The target is a DUF7684 domain-containing protein from Undibacterium.

Target sequence: MTNEPIYLHLKPGADPSDISACSPYVAIVMIEDDVTPEWRATISRWLVDTGCLYMIAWGKECALWDDVVDWCQLEKYDFGDYPEDSFLPTCWFEDYTLEEVFEFAKVHVAHPTVELRHTVLLHISACRNDDAILRAYADA

Starting antibody Fv, numbered sequentially along each chain: VH: QVQLVQSGAEVKKPGASVKVSCKASGYTLTIKYMHWVRQAPGQRLEWMGWIFLSYGAAKYSQKFQGRVTITRDTSASTAYMELSSLRSEDTAVYYCAGNRKGRPSSRNLAYWGQGTLVTVSS VL: DIQMTQSPSTLSASVGDRVTITCRASQSVYNFLAWYQQKPGKAPKLLIYDASFLQSGVPSRFSGSGSGTEFTLTISSLQPDDFATYYCQQYYGLEYTFGQGTKVEIK

Predicted starting complex, target first:
């Protein structure tokens, strides 16, 4: 079942928009520029709060993005039990092409209790690149 | 590759506590969660809890809540499991286990320590 | 918590036999299931993850299948090194649980 992906551009330091209408969604976070730790934490919390239920990080410091998003989920539930509908798997890819990450997302991403309605292509960079990224996603 | 090396066997009396260590070497910063699993003689594997190594927060099995404490020392690349109020039923081999972070299948337990036998006898 | 039940508990087989071990979950664990091999005095060794993926370094005679509540580990042609105890384990829930084990013995 194919959903049209949503390209979202976010310059480092920018305020994110409310994307709760996309809930529940897969986030593919493509980090192409340096960011501050404080802003990474803000965006990671925003992903959790707006209904991300599967997060894939690729690019600069993607392992830190993986850790911080996973931490935000734990913190939201005070490090206790949480509903199965709120389970948030995270992963990251180093040394892979973006097309390989998109292929993984199309084939392997699933949530155990909810149907993920949307794929959000979150592009963190100084400049938009929606045509190239959407094409790479379509061709994968 | 990741190697997990545990402290040696221990003999304890009922009511005492035991603290087992697990030192990660090689690519030590690549493990996200360190788990503790025990196995009593002839019994199935039993999960006790995990610790998120980067942040130091731990989660415990309901069975062991109140008796188990899992901690870590990042400067020594070491995790610890302490079990208090020991009973003879706590006689088991205690394992640390985990997986490398990053790949999508990292939630399974690919790396295991050699095990630490804890014997609780009166 | 999620109960994991293996069958059979013990299995006698000869070198060259095809061996099948099953694992049933009390509720869906989707594909969050692993298979481990354990020999006496040794730590468990991961064989299969996410129900069907072979861990690096594991011989191709091992395979896994299933999803949801029913899972199978197959050894296509049993070798002398394969006499051991096998455990399934779910990692979907917050608390990980293991099956009771299946001991594969020489006939």
């Amino acid at each position: 079942m194919t959903n049209e992906p949503i390209y979202l551009h976010l310059k480092p330091g920018a305020d994110p928009s409310d994307i709760s209408a996309c809930s529940p969604y897969v986030a593919i976070v493509m980090i192409e520029d340096d960011v501050t730790p404080e802003w990474r934490a803000t965006i990671s919390r925003w992903l959790v709060d707006t209904g991300c239920l599967y997060m894939i990080a690729w690019g600069k410091e993607c392992a830190l993005w993986d850790d911080v998003v996973d931490w935000c989920q734990l913190e939201k539930y005070d490090f206790g039990d949480y509903p199965e509908d709120s389970f948030l798997p995270t992963c990251w890819f180093e040394d892979y092409t973006l097309e390989e990450v998109f292929e993984f997302a199309k084939v392997h991403v699933a949530h155990p209790t909810v149907e993920l309605r949307h794929t959000v292509l979150l592009h963190i960079s100084a400049c938009r690149n929606d045509d190239a990224i959407l094409r790479a996603y379509a061709d994968a | 590759q990741v190697q997990l090396v545990q402290s040696g066997a221990e003999v304890k009396k009922p009511g005492a506590s035991v603290k087992v260590s697990c030192k990660a070497s090689g690519y030590t910063l690549t493990i996200k969660y360190m788990h503790w699993v025990r196995q009593a003689p002839g019994q199935r594997l039993e999960w006790m809890g995990w610790i998120f190594l980067s942040y130091g927060a731990a989660k415990y099995s309901q069975k062991f809540q109140g008796r188990v404490t899992i901690t870590r020392d990042t400067s020594a690349s070491t995790a610890y499991m302490e079990l208090s109020s020991l009973r003879s039923e706590d006689t088991a081999v205690y394992y640390c286990a985990g997986n490398r972070k990053g790949r999508p299948s990292s939630r399974n337990l690919a790396y295991w320590g050699q095990g630490t036998l804890v014997t609780v006898s009166s | 918590d999620i109960q994991m039940t293996q069958s059979p508990s013990t299995l006698s087989a000869s070198v060259g036999d095809r061996v099948t071990i099953t694992c049933r979950a009390s509720q869906s664990v989707y594909n969050f299931l692993a298979w481990y091999q354990q020999k006496p005095g040794k730590a468990p060794k991961l064989l299969i993850y996410d129900a069907s993926f072979l861990q690096s370094g594991v011989p191709s005679r091992f395979s896994g299948s299933g999803s949801g509540t029913e899972f199978t580990l197959t050894i296509s042609s049993l070798q002398p090194d394969d006499f051991a105890t096998y455990y399934c384990q779910q990692y979907y829930g917050l608390e990980y649980t293991f099956g009771q084990g299946t001991k594969v013995e020489i006939k």

All structures and effects described here come from computation, and none is measured in an experiment.

## Variant 1: VH Y55D, VL Y30W

With VH Y55D in CDR-H2 and VL Y30W in CDR-L1, the design ranks worse than the start, which remains the incumbent. VH Tyr55 lies against target Asp67 and Trp71, while VL Tyr30 rests on target Pro112 and hydrogen-bonds to its backbone. The variant cannot be placed reliably on the target. Aspartate may be repelled by target Asp67, and tryptophan lacks the tyrosine hydroxyl, so either mutation could be responsible.

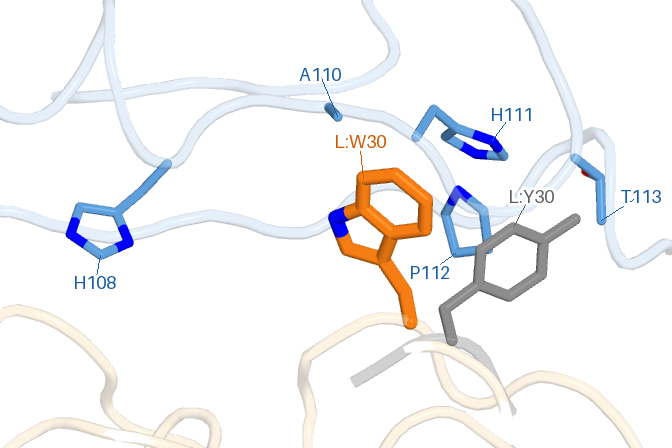
VL Y30W near target His108, Pro112 and Thr113, with the old side chain in gray, the new one in orange and target residues in blue. Here and below, any dashes link polar atoms that lie close in one sampled model; the description keeps to bonds found in a majority of the models.

## Variant 2: VH T30L

The predicted effect of VH T30L, in CDR-H1, is negative. VH Thr30 has no consistent contact with the target, and the leucine variant yields no dependable model of the complex. The contacts do not explain this result.

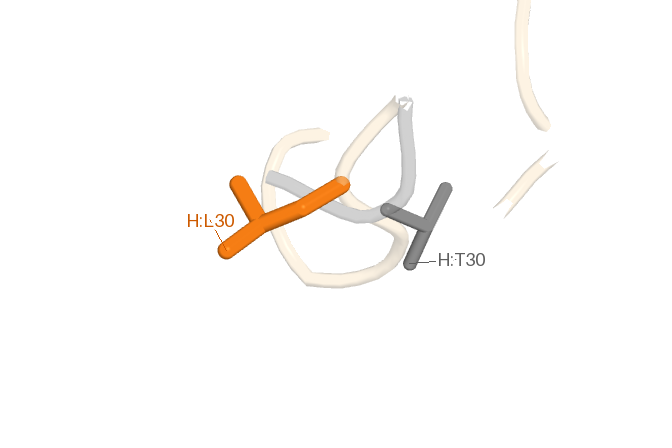
VH T30L, with no target residue near enough to be drawn.

## Variant 3: VH Y55E, G102M

Combining VH Y55E with VH G102M in CDR-H3 lowers predicted affinity. VH position 55 again trades its ring for an acid beside target Asp67 and Trp71. VH Gly102 only grazes target Cys91, Trp92 and Phe93, but glycine allows backbone shapes that methionine disfavors. Charge repulsion and loop strain are both plausible, although the variant's binding mode is too uncertain to show either.

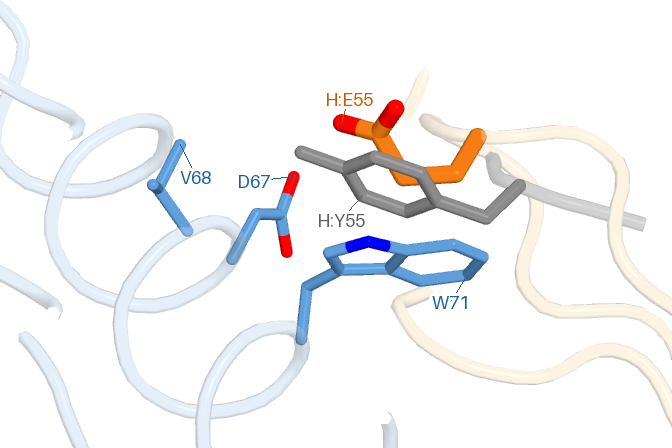
VH Y55E beside target Asp67, Val68 and Trp71.

## Variant 4: VH K32Y, R103Y, VL F53Q

The variant carrying VH K32Y, VH R103Y and VL F53Q ranks worse. In the incumbent, VH Lys32 of CDR-H1 forms salt bridges with target Asp66 and Asp70 and a hydrogen bond to Thr90. VH Arg103 of CDR-H3 hydrogen-bonds to target Tyr96, and VL Phe53 of CDR-L2 leans on target His108.

No trustworthy placement emerges for the variant. Removing a positive charge from the target's aspartates is a likely cost, but it cannot be separated from the other mutations.

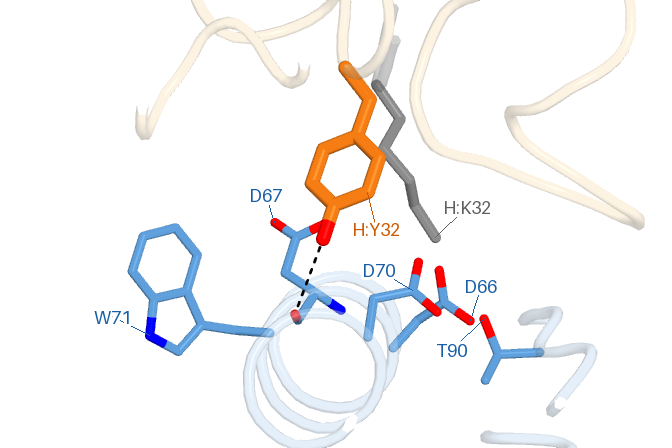
VH K32Y among target Asp66, Asp67, Asp70 and Thr90.

## Variant 5: VH Y55F, P104E

VH Y55F and VH P104E together have a negative predicted effect. Phenylalanine keeps the ring that meets target Asp67 and Trp71 and loses only the hydroxyl. Glutamate is the more drastic change, putting a flexible, charged residue where VH Pro104 of CDR-H3 nestles against target Phe93 and Phe104. That mismatch may explain the result, but the complex is not modelled with confidence and neither mutation is isolated.

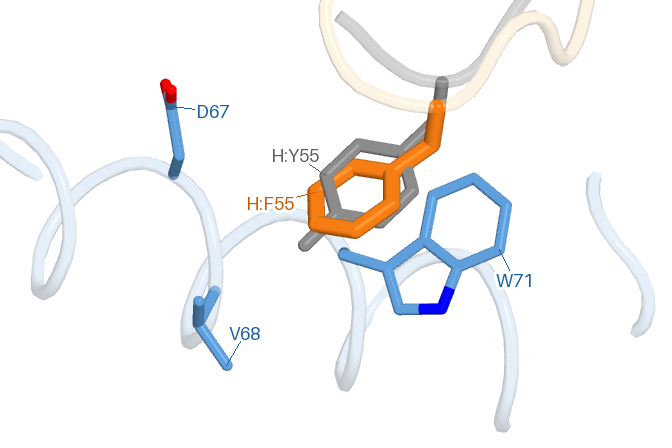
VH Y55F next to target Asp67, Val68 and Trp71.

## Variant 6: VH L29R

VH L29R, in CDR-H1, ranks better and becomes the incumbent. The leucine has no lasting target contact, whereas the arginine brushes target Ala63 and Leu64. Elsewhere, VH Lys101 loses its salt bridge to target Asp67, VH Arg107 leaves target Phe87, and VL Tyr92 loses its hydrogen bond to target Glu84. These changes do not account for the gain, though extra positive charge may suit this acidic surface.

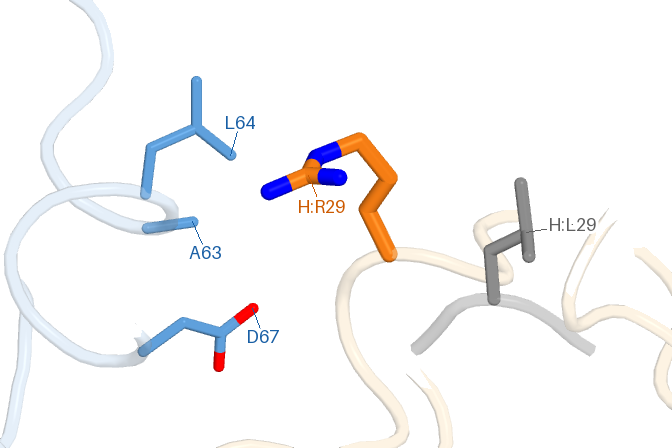
VH L29R near target Ala63, Leu64 and Asp67.

## Variant 7: VH G102T

With VH G102T, predicted affinity is far lower than the incumbent's. VH Gly102 makes only glancing contact with target Thr90 and Cys91, and the threonine variant has no well-defined position on the target. Since there is little contact to lose, the loop probably needs glycine's small size or backbone freedom, which a beta-branched residue cannot supply.

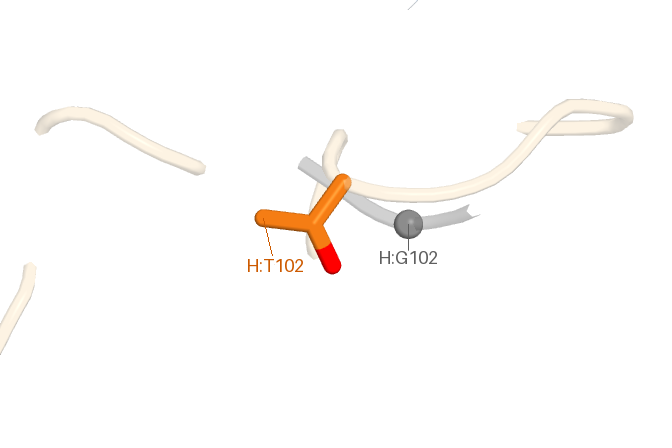
VH G102T, with no target residue within drawing range.

## Variant 8: VH F52L, K101D

Pairing VH F52L with VH K101D gives a design that ranks far worse. VH Phe52 of CDR-H2 covers Asp67, Asp70, Trp71 and Leu74 on a target helix, and VH Lys101 of CDR-H3 lies along target Trp92. The new contacts cannot be read reliably. Leucine may cover the helix less well, and aspartate brings negative charge toward an already acidic patch.

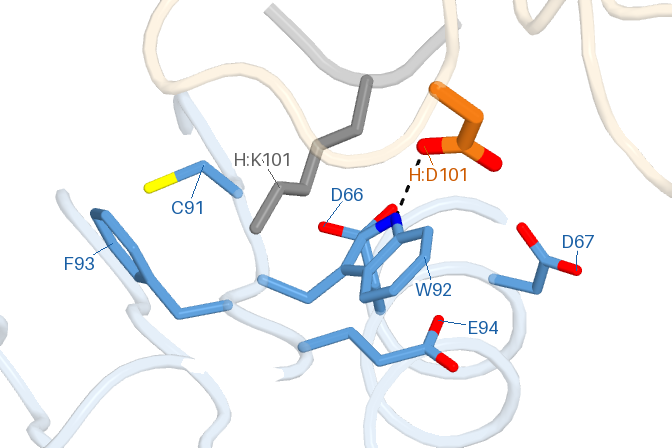
VH K101D near target Asp66, Asp67, Trp92 and Glu94.

## Variant 9: VH K101F

On its own, VH K101F has a strongly negative predicted effect. An aromatic ring might seem a good replacement for the lysine's contact with target Trp92, yet no convincing complex results. The rigid, nonpolar ring may be too bulky here, or poorly suited to the neighboring target aspartates.

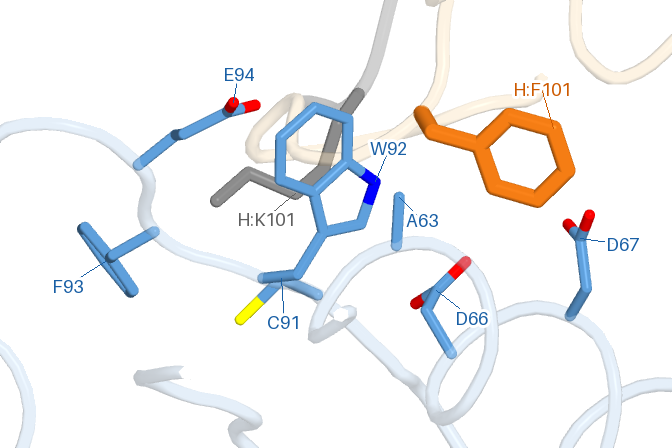
VH K101F laid onto the earlier design's pose, with target Asp66, Asp67, Trp92 and Phe93.

## Variant 10: VL Y92F

Predicted affinity is higher with VL Y92F in CDR-L3, and the mutation is kept. The tyrosine sits against target Pro112, while the phenylalanine sits against target Glu84. VH Tyr33 also gains packing against target Asp70, and VH Arg107 returns to target Phe87. The incumbent already lacks the hydrogen bond from VL Tyr92 to target Glu84, so dropping the hydroxyl may cost little and let the ring settle better.

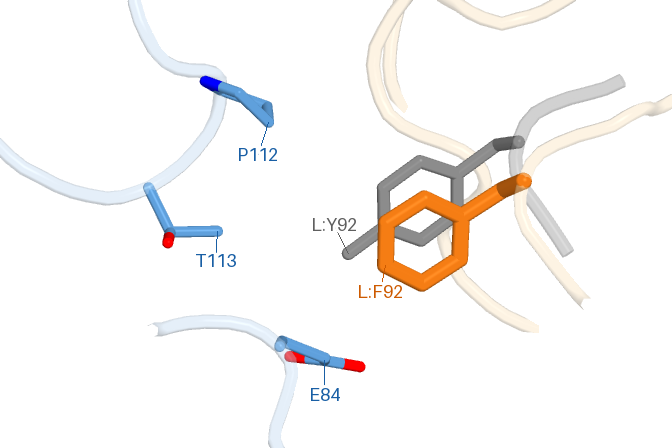
VL Y92F beside target Glu84, Pro112 and Thr113.

## Variant 11: VH K101S

VH K101S ranks better and is carried forward. In the incumbent's model, VH Lys101 touches target Trp92 and once more forms a salt bridge with target Asp67. Serine gives up the bridge but stays against the tryptophan and adds a hydrogen bond to it. Taken with the aspartate and phenylalanine variants, this suggests that a small, neutral, polar side chain fits best beside this target strand.

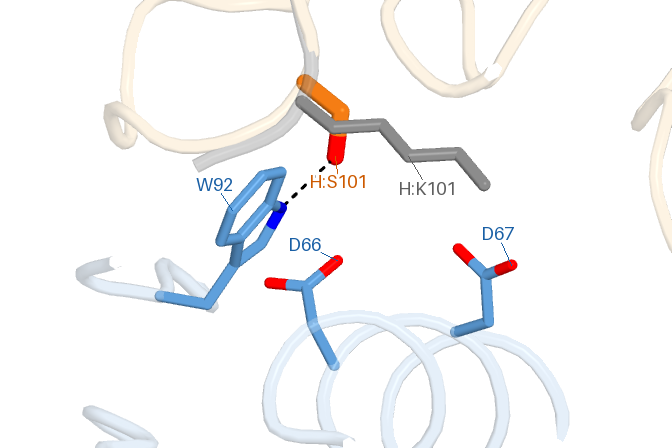
VH K101S with target Asp66, Asp67 and Trp92.

## Variant 12: VH G102R

For VH G102R the predicted effect is negative, so the incumbent stands. VH Gly102 now makes a backbone-to-backbone hydrogen bond with target Trp92. Arginine loses that bond and rests on target Tyr96 instead, while VH Arg107 exchanges its contact with target Phe87 for a salt bridge to Asp70. The new side-chain contacts apparently do not make up for the lost main-chain pairing.

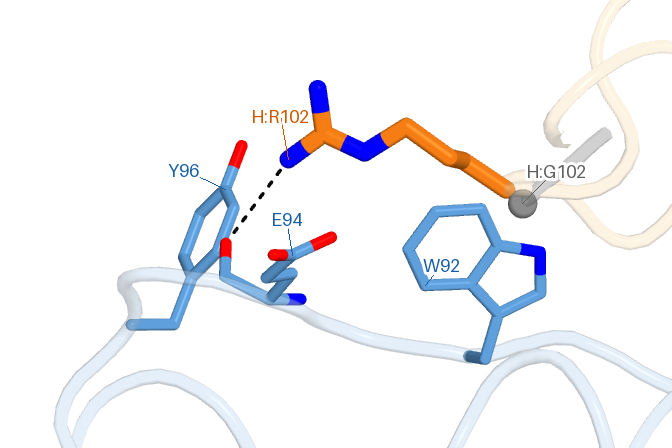
VH G102R near target Trp92, Glu94 and Tyr96.

## Variant 13: VL F53N, G93R

VL F53N with VL G93R has a positive predicted effect, and both join the incumbent. At this stage neither phenylalanine nor asparagine at VL position 53 holds a target contact. In CDR-L3, where the glycine had no stable partner, VL Arg93 lies along target Asp81 and hydrogen-bonds to the backbone of Tyr82.

CDR-H3 changes too. VH Arg103 settles against target Tyr96, VH Ser105 hydrogen-bonds to target Asp66 and pairs backbones with Thr90, and VH Arg107 leaves target Phe87. The arginine reaching an acidic loop is the likelier contributor, though it is not tested alone.

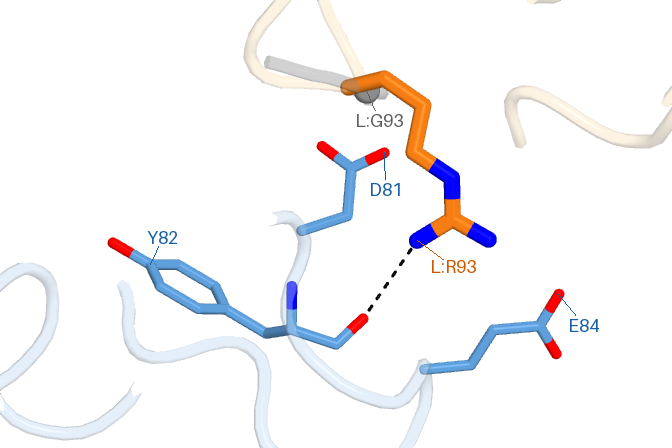
VL G93R beside target Asp81, Tyr82 and Glu84.

## Variant 14: VH T30L, M34L, R103A

Introducing VH T30L, M34L and R103A raises predicted affinity, and all three are retained. VH Leu30 reaches target Trp92, which the threonine does not, while VH position 34 stays out of regular contact. VH Ala103 gives up the arginine's packing and hydrogen bond with target Tyr96, keeps contact with Phe93, and pairs its backbone with that of Trp92.

VH Tyr27 gains packing against target Trp92, as does VH Lys32 against target Asp70. Hydrogen bonds are lost from VH Lys59 to the backbone of target Phe79 and from VH Ser105 to target Asp66, along with that serine's backbone pairing with target Thr90.

A smaller residue at VH position 103 may let CDR-H3 lie closer to the strand, but no single mutation can be credited. VH T30L ranks worse alone in variant 2, so any benefit from it seems to depend on its surroundings.

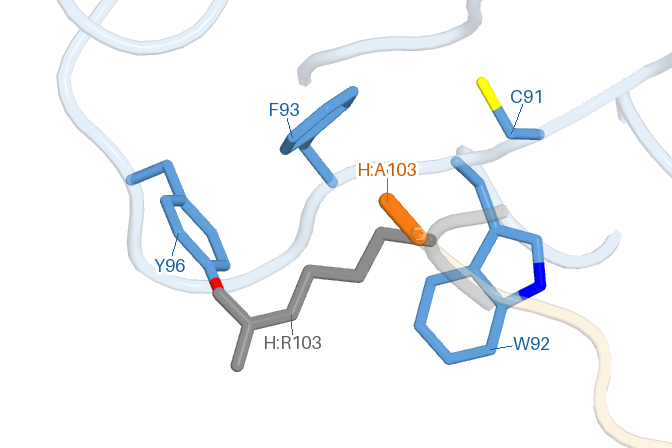
VH R103A with target Cys91, Trp92, Phe93 and Tyr96.

## Variant 15: VH Y27I, F52W, G102P

The combination of VH Y27I, F52W and G102P ranks far worse. In CDR-H1, isoleucine loses the tyrosine's packing against target Trp92 and its hydrogen bond to Glu94. VH Trp52 covers the same helix residues as the phenylalanine. VH Pro102, which has no amide hydrogen to donate, loses the backbone bond to target Trp92 and only skims Cys91.

VH Arg29 also leaves target Trp92, and the hydrogen bonds from VH Ser101 to target Trp92 and from VH Lys32 to target Thr90 disappear, although VL Tyr30 gains contact with target Pro112. The losses suggest a disrupted fit around the strand, without singling out one mutation.

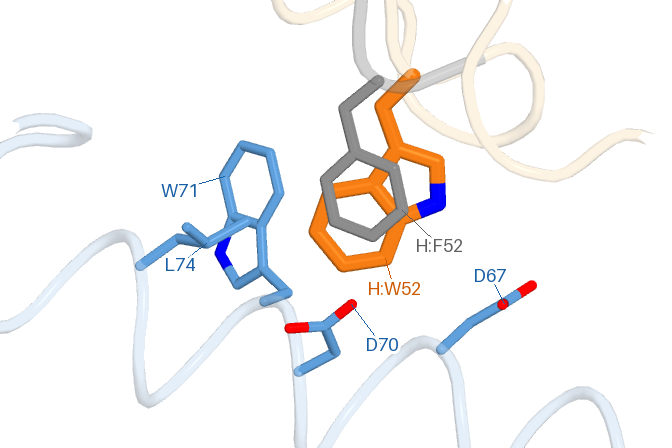
VH F52W against target Asp67, Asp70, Trp71 and Leu74.

## Variant 16: VH R29T, Y55D

With VH R29T and VH Y55D, predicted affinity is much lower, and the incumbent is unchanged. By now VH Arg29 lies against target Trp92 and forms a salt bridge with Glu94, while VH Tyr55 rests on target Trp71. The variant's placement is uncertain, but threonine lacks arginine's reach and charge, and aspartate again removes a ring beside the acidic helix. Both may contribute.

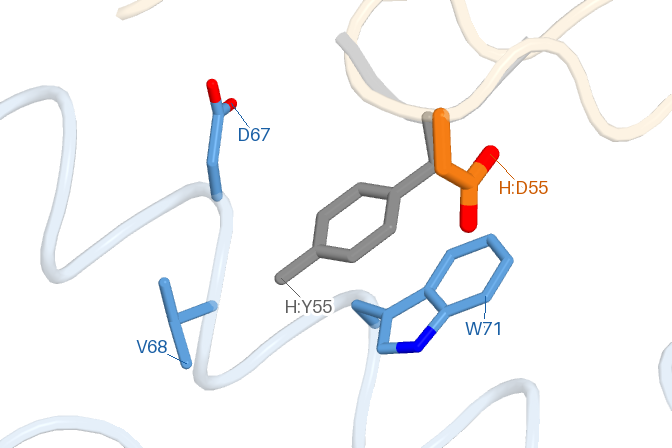
VH Y55D laid onto the earlier design's pose, with target Asp67, Val68 and Trp71.

## The resulting design

The best design is variant 14, which ranks far better than the start and has a confidently predicted interface. It carries VH L29R, T30L, M34L, K101S and R103A, with VL F53N, Y92F and G93R.

Final sequence: VH: QVQLVQSGAEVKKPGASVKVSCKASGYTRLIKYLHWVRQAPGQRLEWMGWIFLSYGAAKYSQKFQGRVTITRDTSASTAYMELSSLRSEDTAVYYCAGNRSGAPSSRNLAYWGQGTLVTVSS VL: DIQMTQSPSTLSASVGDRVTITCRASQSVYNFLAWYQQKPGKAPKLLIYDASNLQSGVPSRFSGSGSGTEFTLTISSLQPDDFATYYCQQYFRLEYTFGQGTKVEIK

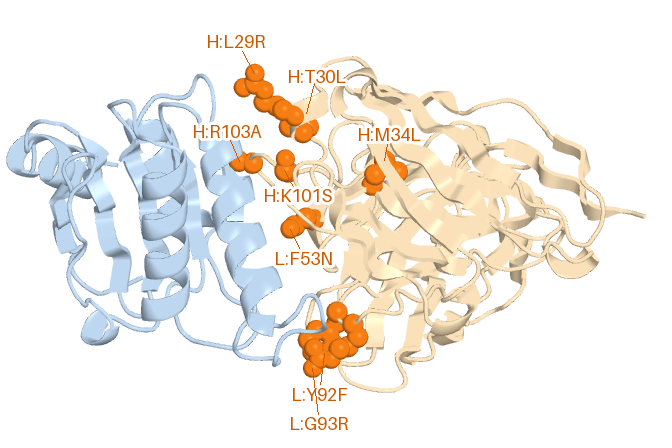
The whole final complex, with the target in pale blue, the binder in pale orange and side chains that differ from the start as orange spheres.

## What this target wants from a binder

On the target helix, the predictions favor aromatic packing bordered by positive and polar groups. VH Phe52 and Tyr55 cover target Trp71, VH Lys32 and Arg107 pair with target Asp70, and the lysine also reaches target Asp66. The hydroxyl-bearing VH Tyr33 and Ser54 hydrogen-bond to target Asp70 and Asp67 respectively.

Around target Trp92, they favor small CDR-H3 residues: VH Ser101 for a hydrogen bond, and VH Gly102 and Ala103 for backbone pairing. The larger VH Tyr27, Arg29 and Leu30 surround the same tryptophan, with the tyrosine and arginine also engaging target Glu94.

On the target loops, they favor the rings of VL Tyr30, Phe32 and Phe92 across target Glu84, Phe87 and Pro112, with a long, basic VL Arg93 beside target Asp81.

The predictions argue most clearly against replacing VH Gly102 or putting phenylalanine at VH position 101. Every variant that adds an acid, at VH position 55, 101 or 104, or that replaces VH Lys32 or Phe52, also ranks worse, although each carries other mutations as well.